User: The target is an acyl carrier protein from Actinomycetes.

Target sequence: MNDSISARVRAIVGRLAKVDREIGGDDRLIEDLGLSSMALVELSVALESEFDLQPVGGDEAPADLATVADLEKLIAAAQSSATPAI

Starting antibody Fv, numbered sequentially along each chain: VH: EVQLVESGGDLVKPGGSLKLSCAASGFTISSKEMSWVRQTPDKRLEWVATIDELGSETYYPDTVKGRFTISRDNAKNTLYLQMSSLKSEDTAMYYCTRWEPLGDGYIPFMKYWGQGTSVTVSS VL: NIMMTQSPSSLAVSAGEKVTMNCKSSQSLLTKILRRDILAWYQQKPGQSPKLLIYWASSRASGVPDRFTGSGSGTDFTLTISSVQTEDLAVYYCHQALHGDSWTFGGGTKLEIK

Folding the sequences together gives this model.
Amino acid sequence: MNDSISARVRAIVGRLAKVDREIGGDDRLIEDLGLSSMALVELSVALESEFDLQPVGGDEAPADLATVADLEKLIAAAQSSATPAI
Amino acid sequence: EVQLVESGGDLVKPGGSLKLSCAASGFTISSKEMSWVRQTPDKRLEWVATIDELGSETYYPDTVKGRFTISRDNAKNTLYLQMSSLKSEDTAMYYCTRWEPLGDGYIPFMKYWGQGTSVTVSS
Amino acid sequence: NIMMTQSPSSLAVSAGEKVTMNCKSSQSLLTKILRRDILAWYQQKPGQSPKLLIYWASSRASGVPDRFTGSGSGTDFTLTISSVQTEDLAVYYCHQALHGDSWTFGGGTKLEIK
Repeated sequence: MNDSISARVRAIVGRLAKVDREIGGDDRLIEDLGLSSMALVELSVALESEFDLQPVGGDEAPADLATVADLEKLIAAAQSSATPAI
Repeated sequence: EVQLVESGGDLVKPGGSLKLSCAASGFTISSKEMSWVRQTPDKRLEWVATIDELGSETYYPDTVKGRFTISRDNAKNTLYLQMSSLKSEDTAMYYCTRWEPLGDGYIPFMKYWGQGTSVTVSS
Repeated sequence: NIMMTQSPSSLAVSAGEKVTMNCKSSQSLLTKILRRDILAWYQQKPGQSPKLLIYWASSRASGVPDRFTGSGSGTDFTLTISSVQTEDLAVYYCHQALHGDSWTFGGGTKLEIK
């Protein structure tokens, strides 16, 4: 599951990134990958569509999204909540 | 202390060219996402160009794509808008803007605006 | 292409009255990951450049009086001025920043003070 989430996230990030190399989890979205603030909004929309994320009412503002790993963790958490194993 | 001062607006004929400048002070433009927004005589606001924080990407609406070019000179701390093939519908007040992440988010909004420079395209 | 429609196009009120103006987008402006509506309100007083008033649909920018309240989510948004002051004479614009290639402003609501 994490490998599938990670691969799919990095494919989308790679489409928006300004680098000609593999994307790693420690890559910073702005400083290392060159994503603009506009591109971060576009990335959010693309990831929501890819993972069919549902709105979660009443939640706090999201955590700081500095790295690719931060995105992967957020999506993994959202997927676990949306698909209870119990 | 953030200030944006536009200049270079003029009266030009259709098909002409014009280069607008935006002198920035109180910050370094090389680290900021910046835009040009115009206000037409009927008071509508239209976004016309954006350059990202790294200067690697530029964005334009279809109405000006291919005719307008946003650029910057980091040494002069100045943003530019090169306009060509000007049309009467390009007549507007042109504002330089800086985007700012606000609150606790990554999502920027245009917080800082200059006073504008006026462009008239008329025969 | 996200279209922004504001209503009314103009209105006139006396100082102290409550004002409500509306902004409707053709698509939802809510991002689920960021849990924010990518919508702002700007105030433009006569002879001045636009000034950011509200961001994320309902957050007041620094220095904005609390008589200004933004509300709504998704496609329907409202700016309310609870007790209009004479200095509130302006045109008010909503603006969506969801996609960089289609950033659009509403047509504006002109507020006049009698």

All structures and effects on binding here are computed predictions, not measurements.

The first variant has L to D at position H:54 (heavy chain) and I to Y at position L:33 (light chain). H:L54 grazes target G34, while L:I33 sits against target S44, L47, E48, L53 and L74. Is this a worse binder than the start?

Advisor: Yes, it is predicted to bind worse, so the start remains the parent sequence. No reliable pose emerges. Tyrosine may be too bulky for the isoleucine's site, but either replacement could be responsible.

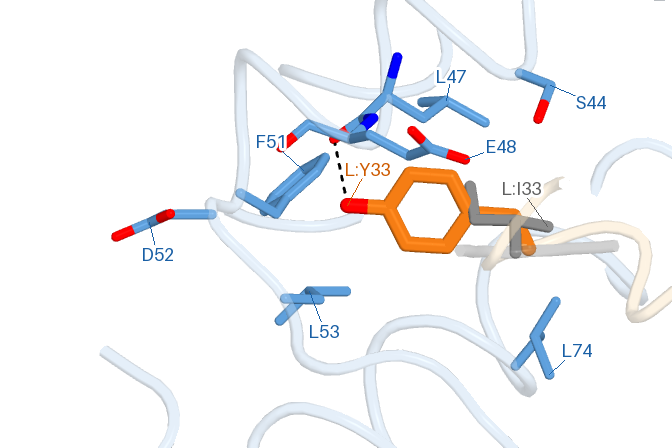
I to Y at position L:33 near target S44, L47 and L53, with the old side chain gray, the new one orange and target residues blue. Throughout, dashed lines are the polar contacts of just the one model drawn; only those that persist from model to model count as bonds in the text.

User: Next are K to V at position L:32 and R to H at position L:36. L:K32 touches target E48, L53, Q54 and P55; L:R36 has no stable contact. Would this outcompete the parent sequence?

Advisor: Plausibly it would, by the prediction, and both replacements carry forward. L:V32 keeps those neighbors and the backbone hydrogen bond to E48, losing the bond to L53's backbone. H:W99 and H:P108 gain contact with target M38. A compact nonpolar residue seems sufficient at L:32, though neither replacement can be credited alone.

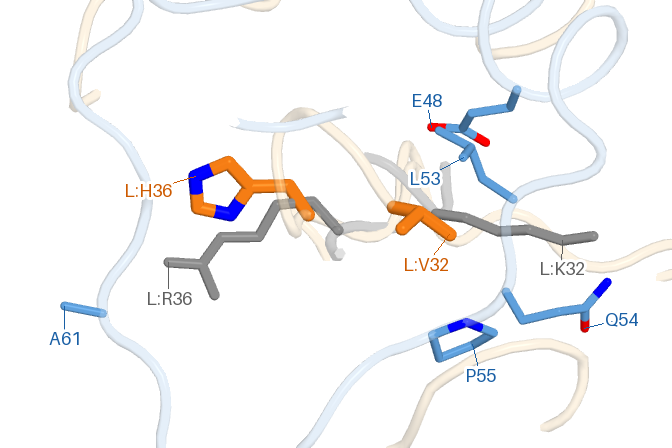
K to V at position L:32 and R to H at position L:36, with target E48, L53 and P55.

User: What's the binding outcome of I to L at position L:33 with L to D at position L:34? The isoleucine lies in the patch around target L47, and L:L34 meets target S44.

Advisor: No meaningful shift is predicted, so the parent sequence stays. L:L33 now contacts target L40, S44 and L65, while L:D34 skims target P62. Leucine may compensate by finding other hydrophobic partners.

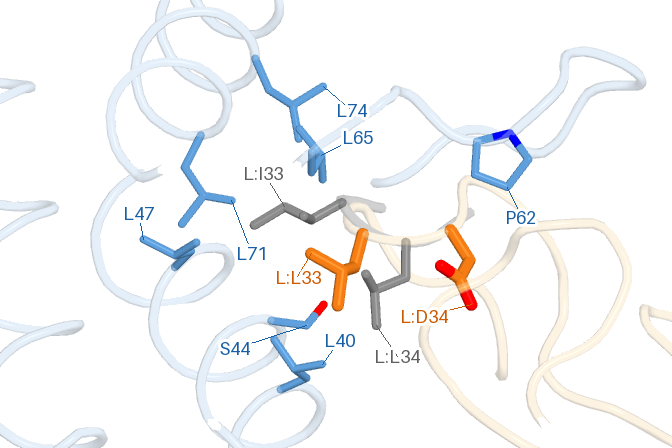
I to L at position L:33 and L to D at position L:34, with target L40, S44, P62 and L65.

User: L:L30 brushes target E48 and P55, and L:G100 has no lasting contact. How would L to Y at position L:30 and G to S at position L:100 change engagement?

Advisor: They strengthen predicted engagement and join the parent sequence. L:Y30 rests on P55, L:S100 just reaches target E42, and L:T31 gains a hydrogen bond to E48. Aromatic rings pair well with proline, which may contribute.

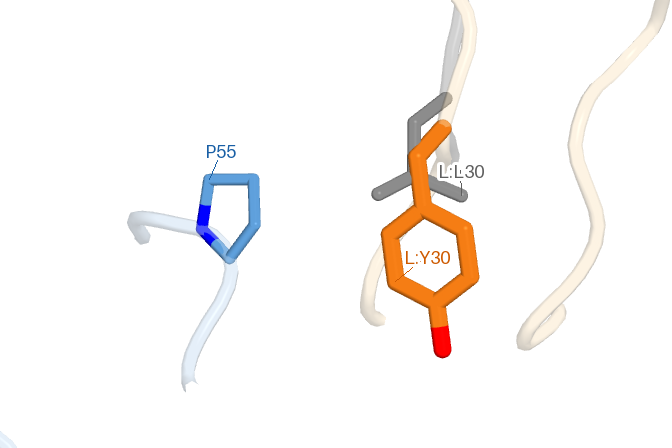
L to Y at position L:30, beside target P55.

User: Take L to S at position H:54 and R to E at position L:35, where the old residues lean on target K18 and P62 respectively. Should this variant bind worse?

Advisor: No, it is expected to bind about the same, and it is not kept. L:E35 still meets P62, while H:S54 only brushes K18. The tolerated reversal suggests that L:35 does not need a positive charge.

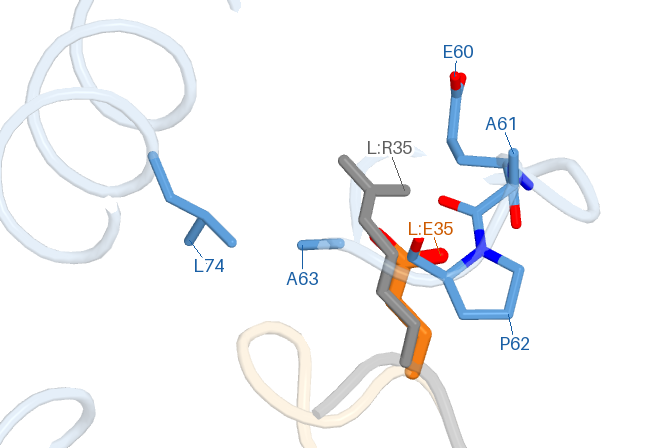
R to E at position L:35, near target E60, A61 and P62.

User: Now L to S at position H:54, again beside target K18, comes with S to E at position L:28, which grazes target P55. How does this stack up against the parent sequence?

Advisor: Roughly level in the prediction, so nothing carries forward. L:E28 lies more fully against P55, and H:S54 loosens contact with K18. These effects may be minor or may cancel.

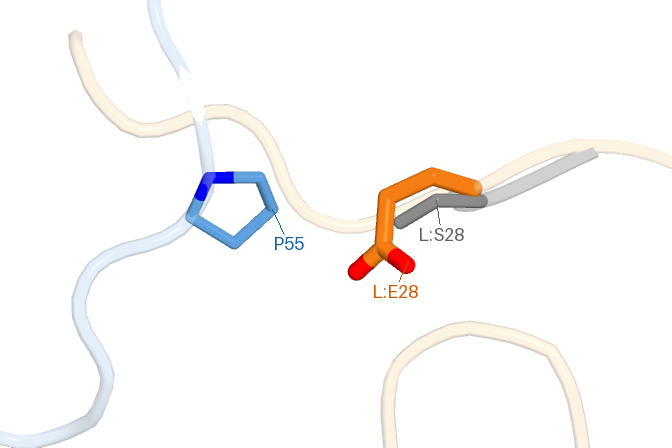
S to E at position L:28, beside target P55.

User: H:Y59 skims target E42, and L:I33 nestles among target L47, L53 and L74. Is the binder worse after Y to E at position H:59 and I to Q at position L:33?

Advisor: Yes, predicted binding is far worse, and both are dropped. Without a dependable pose, the reasons are guesses: polar glutamine may suit the leucine patch poorly, and glutamate may repel E42.

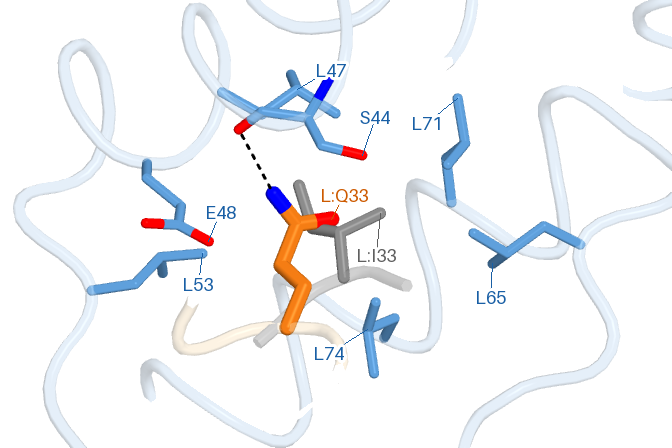
I to Q at position L:33, among target L47, L53 and L74.

User: Would L to D at position H:54 with R to F at position L:35 outcompete the parent sequence? The old residues contact target K18 and P62 respectively.

Advisor: Plausibly not; they are modelled as evenly matched, and the parent sequence stands. H:D54 forms a salt bridge with K18, and L:F35 spreads over target D59 through P62 and L74, yet these contacts bring no clear gain. Tolerance of H:D54 here points to L:Y33 as the first variant's likelier problem.

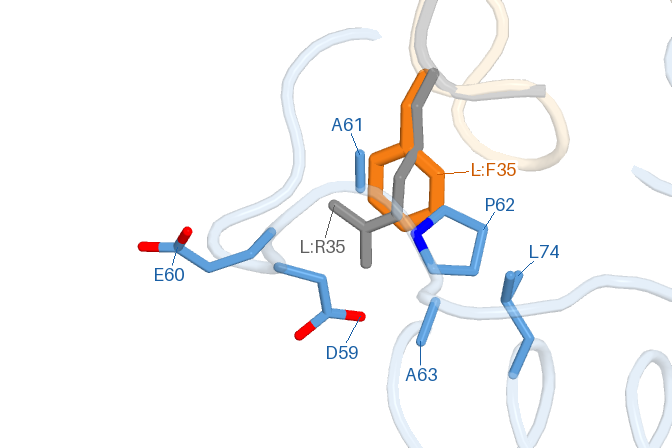
R to F at position L:35, with target D59, E60, A61, P62 and L74.

User: H:G55 makes no consistent contact, and H:Y59 lightly touches target E42. What's the outcome of G to N at position H:55 and Y to N at position H:59?

Advisor: A predicted improvement, giving a new parent sequence. H:N55 grazes target K18, and H:N59 has no stable partner. Elsewhere, H:E57 gains a salt bridge to K18, while H:Y106 hydrogen-bonds to target D64 and meets target L65. The benefit may therefore be indirect.

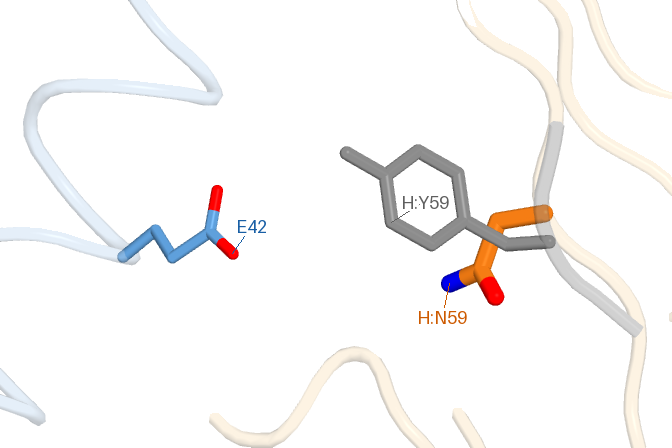
Y to N at position H:59, near target E42.

User: How would N to Y at position H:59 and W to L at position L:103 change engagement? The asparagine lacks a partner, while the tryptophan lies against target M38.

Advisor: They weaken modelled engagement and are not kept. L:L103 hardly reaches M38, H:T50 loses it, and H:Y59 makes no firm contact. The methionine probably prefers the broad tryptophan ring, though the reversion at H:59 may also count.

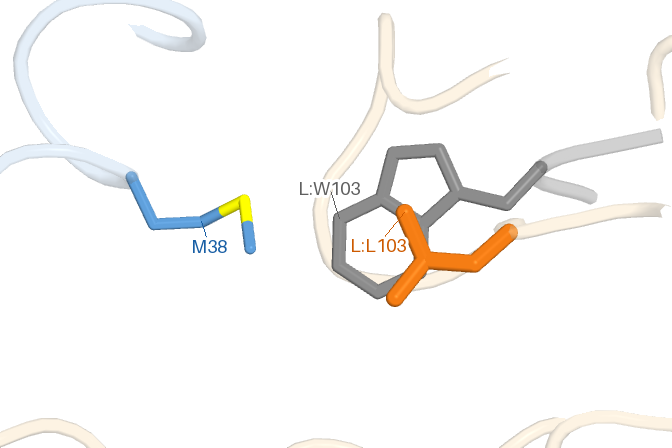
W to L at position L:103, beside target M38.

User: Consider Y to P at position H:106 and R to K at position L:35. The tyrosine contacts target I30, L40, D64 and L65; the arginine skims target A61 through A63. Should this bind worse?

Advisor: Yes, it is predicted to be worse than the parent sequence, which stays. H:P106 keeps L40 and makes a backbone hydrogen bond to target S37, while L:K35 rests on A61. Proline lacks tyrosine's reach and hydroxyl, which may explain the decline.

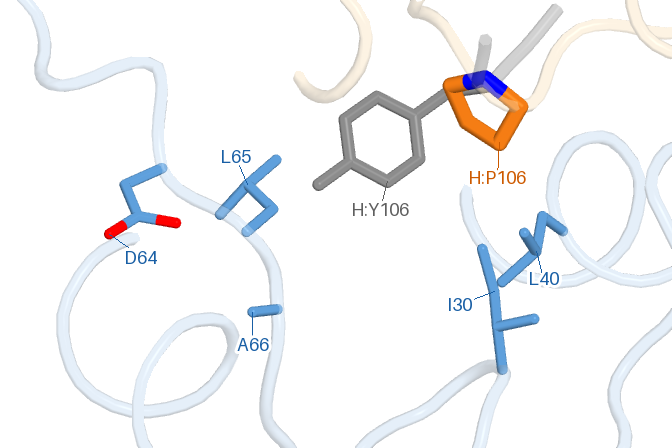
Y to P at position H:106, with target I30, L40, D64 and L65.

User: Next come S to Y at position L:28, Y to N at position L:30 and L to S at position L:98. L:S28 grazes target P55, L:Y30 rests on it, and L:L98 meets target V45. How does this variant stack up?

Advisor: Far behind in the prediction, and it is discarded. There is no trustworthy pose to inspect. Losing nonpolar cover over P55 or V45 could be the cause, as could added bulk at L:28.

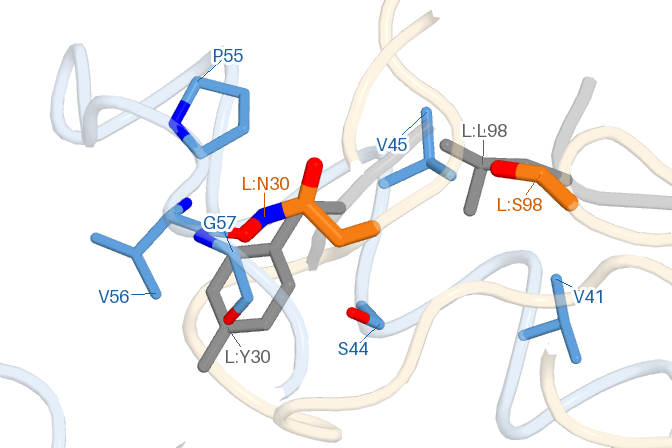
Y to N at position L:30 and L to S at position L:98, with target V41, V45 and P55.

User: H:E33 hydrogen-bonds to target S36, S37 and the M38 backbone. L:L34 contacts target V41 and S44, and L:R35 brushes target A61 through A63. Is the binder worse after E to D at position H:33, L to E at position L:34 and R to V at position L:35?

Advisor: Yes, computed binding is far worse, so none is kept. H:D33 touches M38 without those hydrogen bonds, L:E34 disengages, and L:V35 grazes A61. Aspartate may be too short for the bonding network. An acid at L:34 was tolerated earlier, making H:33 the stronger suspect.

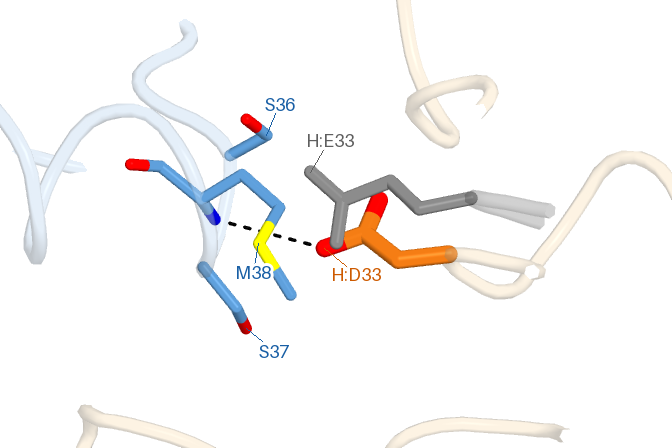
E to D at position H:33, with target S36, S37 and M38.

User: Would S to G at position H:31, N to Y at position H:59 and R to K at position L:35 outcompete the parent sequence? Neither heavy-chain residue has a regular contact, and L:R35 skims target A61 through A63.

Advisor: Yes, the prediction suggests so, and this becomes the parent sequence. L:K35 hydrogen-bonds to the A61 backbone, H:Y59 brushes target E42, and H:G31 stays unengaged. New hydrogen bonds link H:E33, H:D52 and H:N55 to target S37, S36 and K18 respectively, while H:Y106 loosens. The added bonds may explain the gain, but no replacement is isolated.

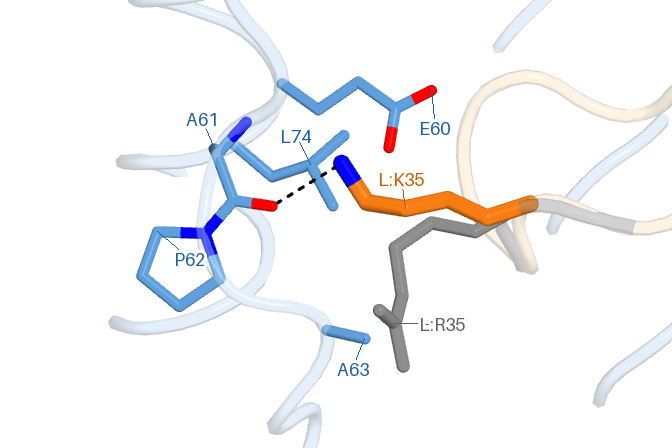
R to K at position L:35, near target A61, P62 and A63.

User: What's the outcome of Y to P at position H:106 with I to F at position L:38? H:Y106 now only grazes target I30, S37, L40, D64 and L65, and L:I38 has no settled contact.

Advisor: A predicted reduction, so the parent sequence holds. H:P106 sits against L40, L:F38 brushes target V41, and H:E33 loses hydrogen bonds to target S36 through M38. Both variants with this proline fall behind, so it may distort the loop, though it never appears alone.

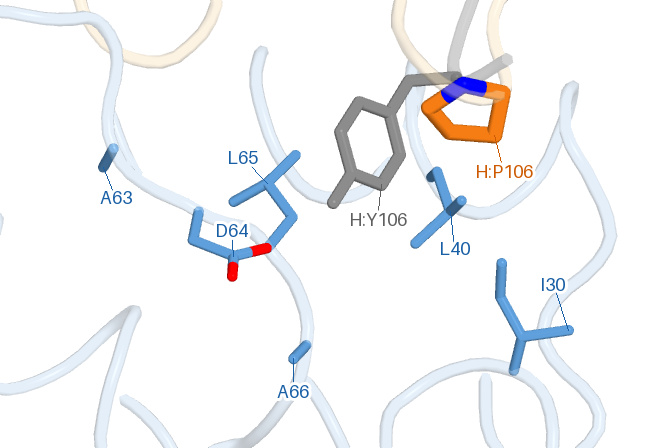
Y to P at position H:106, with target I30, L40, D64 and L65.

User: L:K35 bonds to the backbone of target A61, and L:L98 contacts target V45. How would K to I at position L:35 and L to S at position L:98 change engagement?

Advisor: They greatly weaken predicted engagement and are dropped. L:I35 touches target A61 and P62 without the hydrogen bond, L:S98 scarcely reaches target V41 and V45, and H:E33 again loses bonds. Since L:35 has tolerated varied side chains, losing the leucine is the likelier cause.

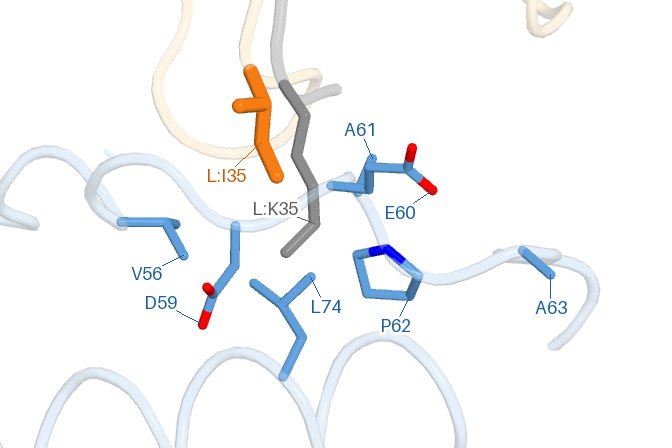
K to I at position L:35, near target E60, A61 and P62.

User: Which design is best overall, and what does this target want?

Advisor: The best is the variant that brings in H:G31, H:Y59 and L:K35 together: VH: EVQLVESGGDLVKPGGSLKLSCAASGFTISGKEMSWVRQTPDKRLEWVATIDELNSETYYPDTVKGRFTISRDNAKNTLYLQMSSLKSEDTAMYYCTRWEPLGDGYIPFMKYWGQGTSVTVSS VL: NIMMTQSPSSLAVSAGEKVTMNCKSSQSLYTVILKHDILAWYQQKPGQSPKLLIYWASSRASGVPDRFTGSGSGTDFTLTISSVQTEDLAVYYCHQALHSDSWTFGGGTKLEIK

It also carries H:N55, L:Y30, L:V32, L:H36 and L:S100, with H:Y59 simply restoring the starting residue. It is predicted to bind far better than the start, with moderate confidence in the interface.

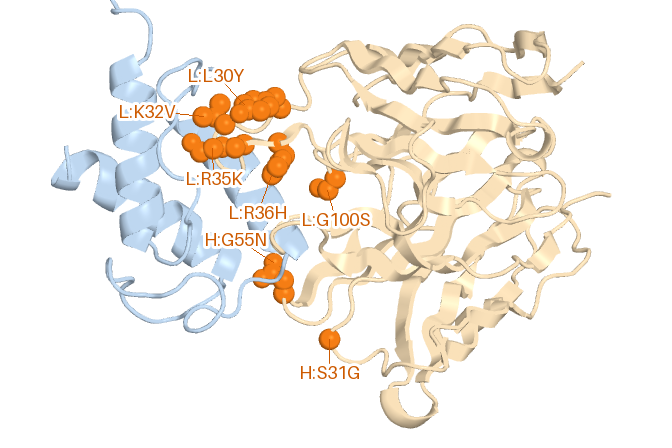
The final complex, with the target pale blue, the binder pale orange and side chains that differ from the start as orange spheres.

The predictions favor aliphatic side chains at L:33, by target L47 and L53, and at L:98, against target V45. They also favor tryptophan at L:103 on target M38, and tyrosine at L:30 with valine at L:32 around target P55. On the polar side, they favor glutamate at H:33 to reach target S36 through M38, supported by H:E57 pairing with target K18 and L:T31 bonding to target E48. Positions H:54 and L:35 appear permissive.

Because replacements come in groups, these individual preferences are inferences. The predictions argue against tyrosine or glutamine at L:33, serine at L:98, leucine at L:103, aspartate at H:33 and proline at H:106.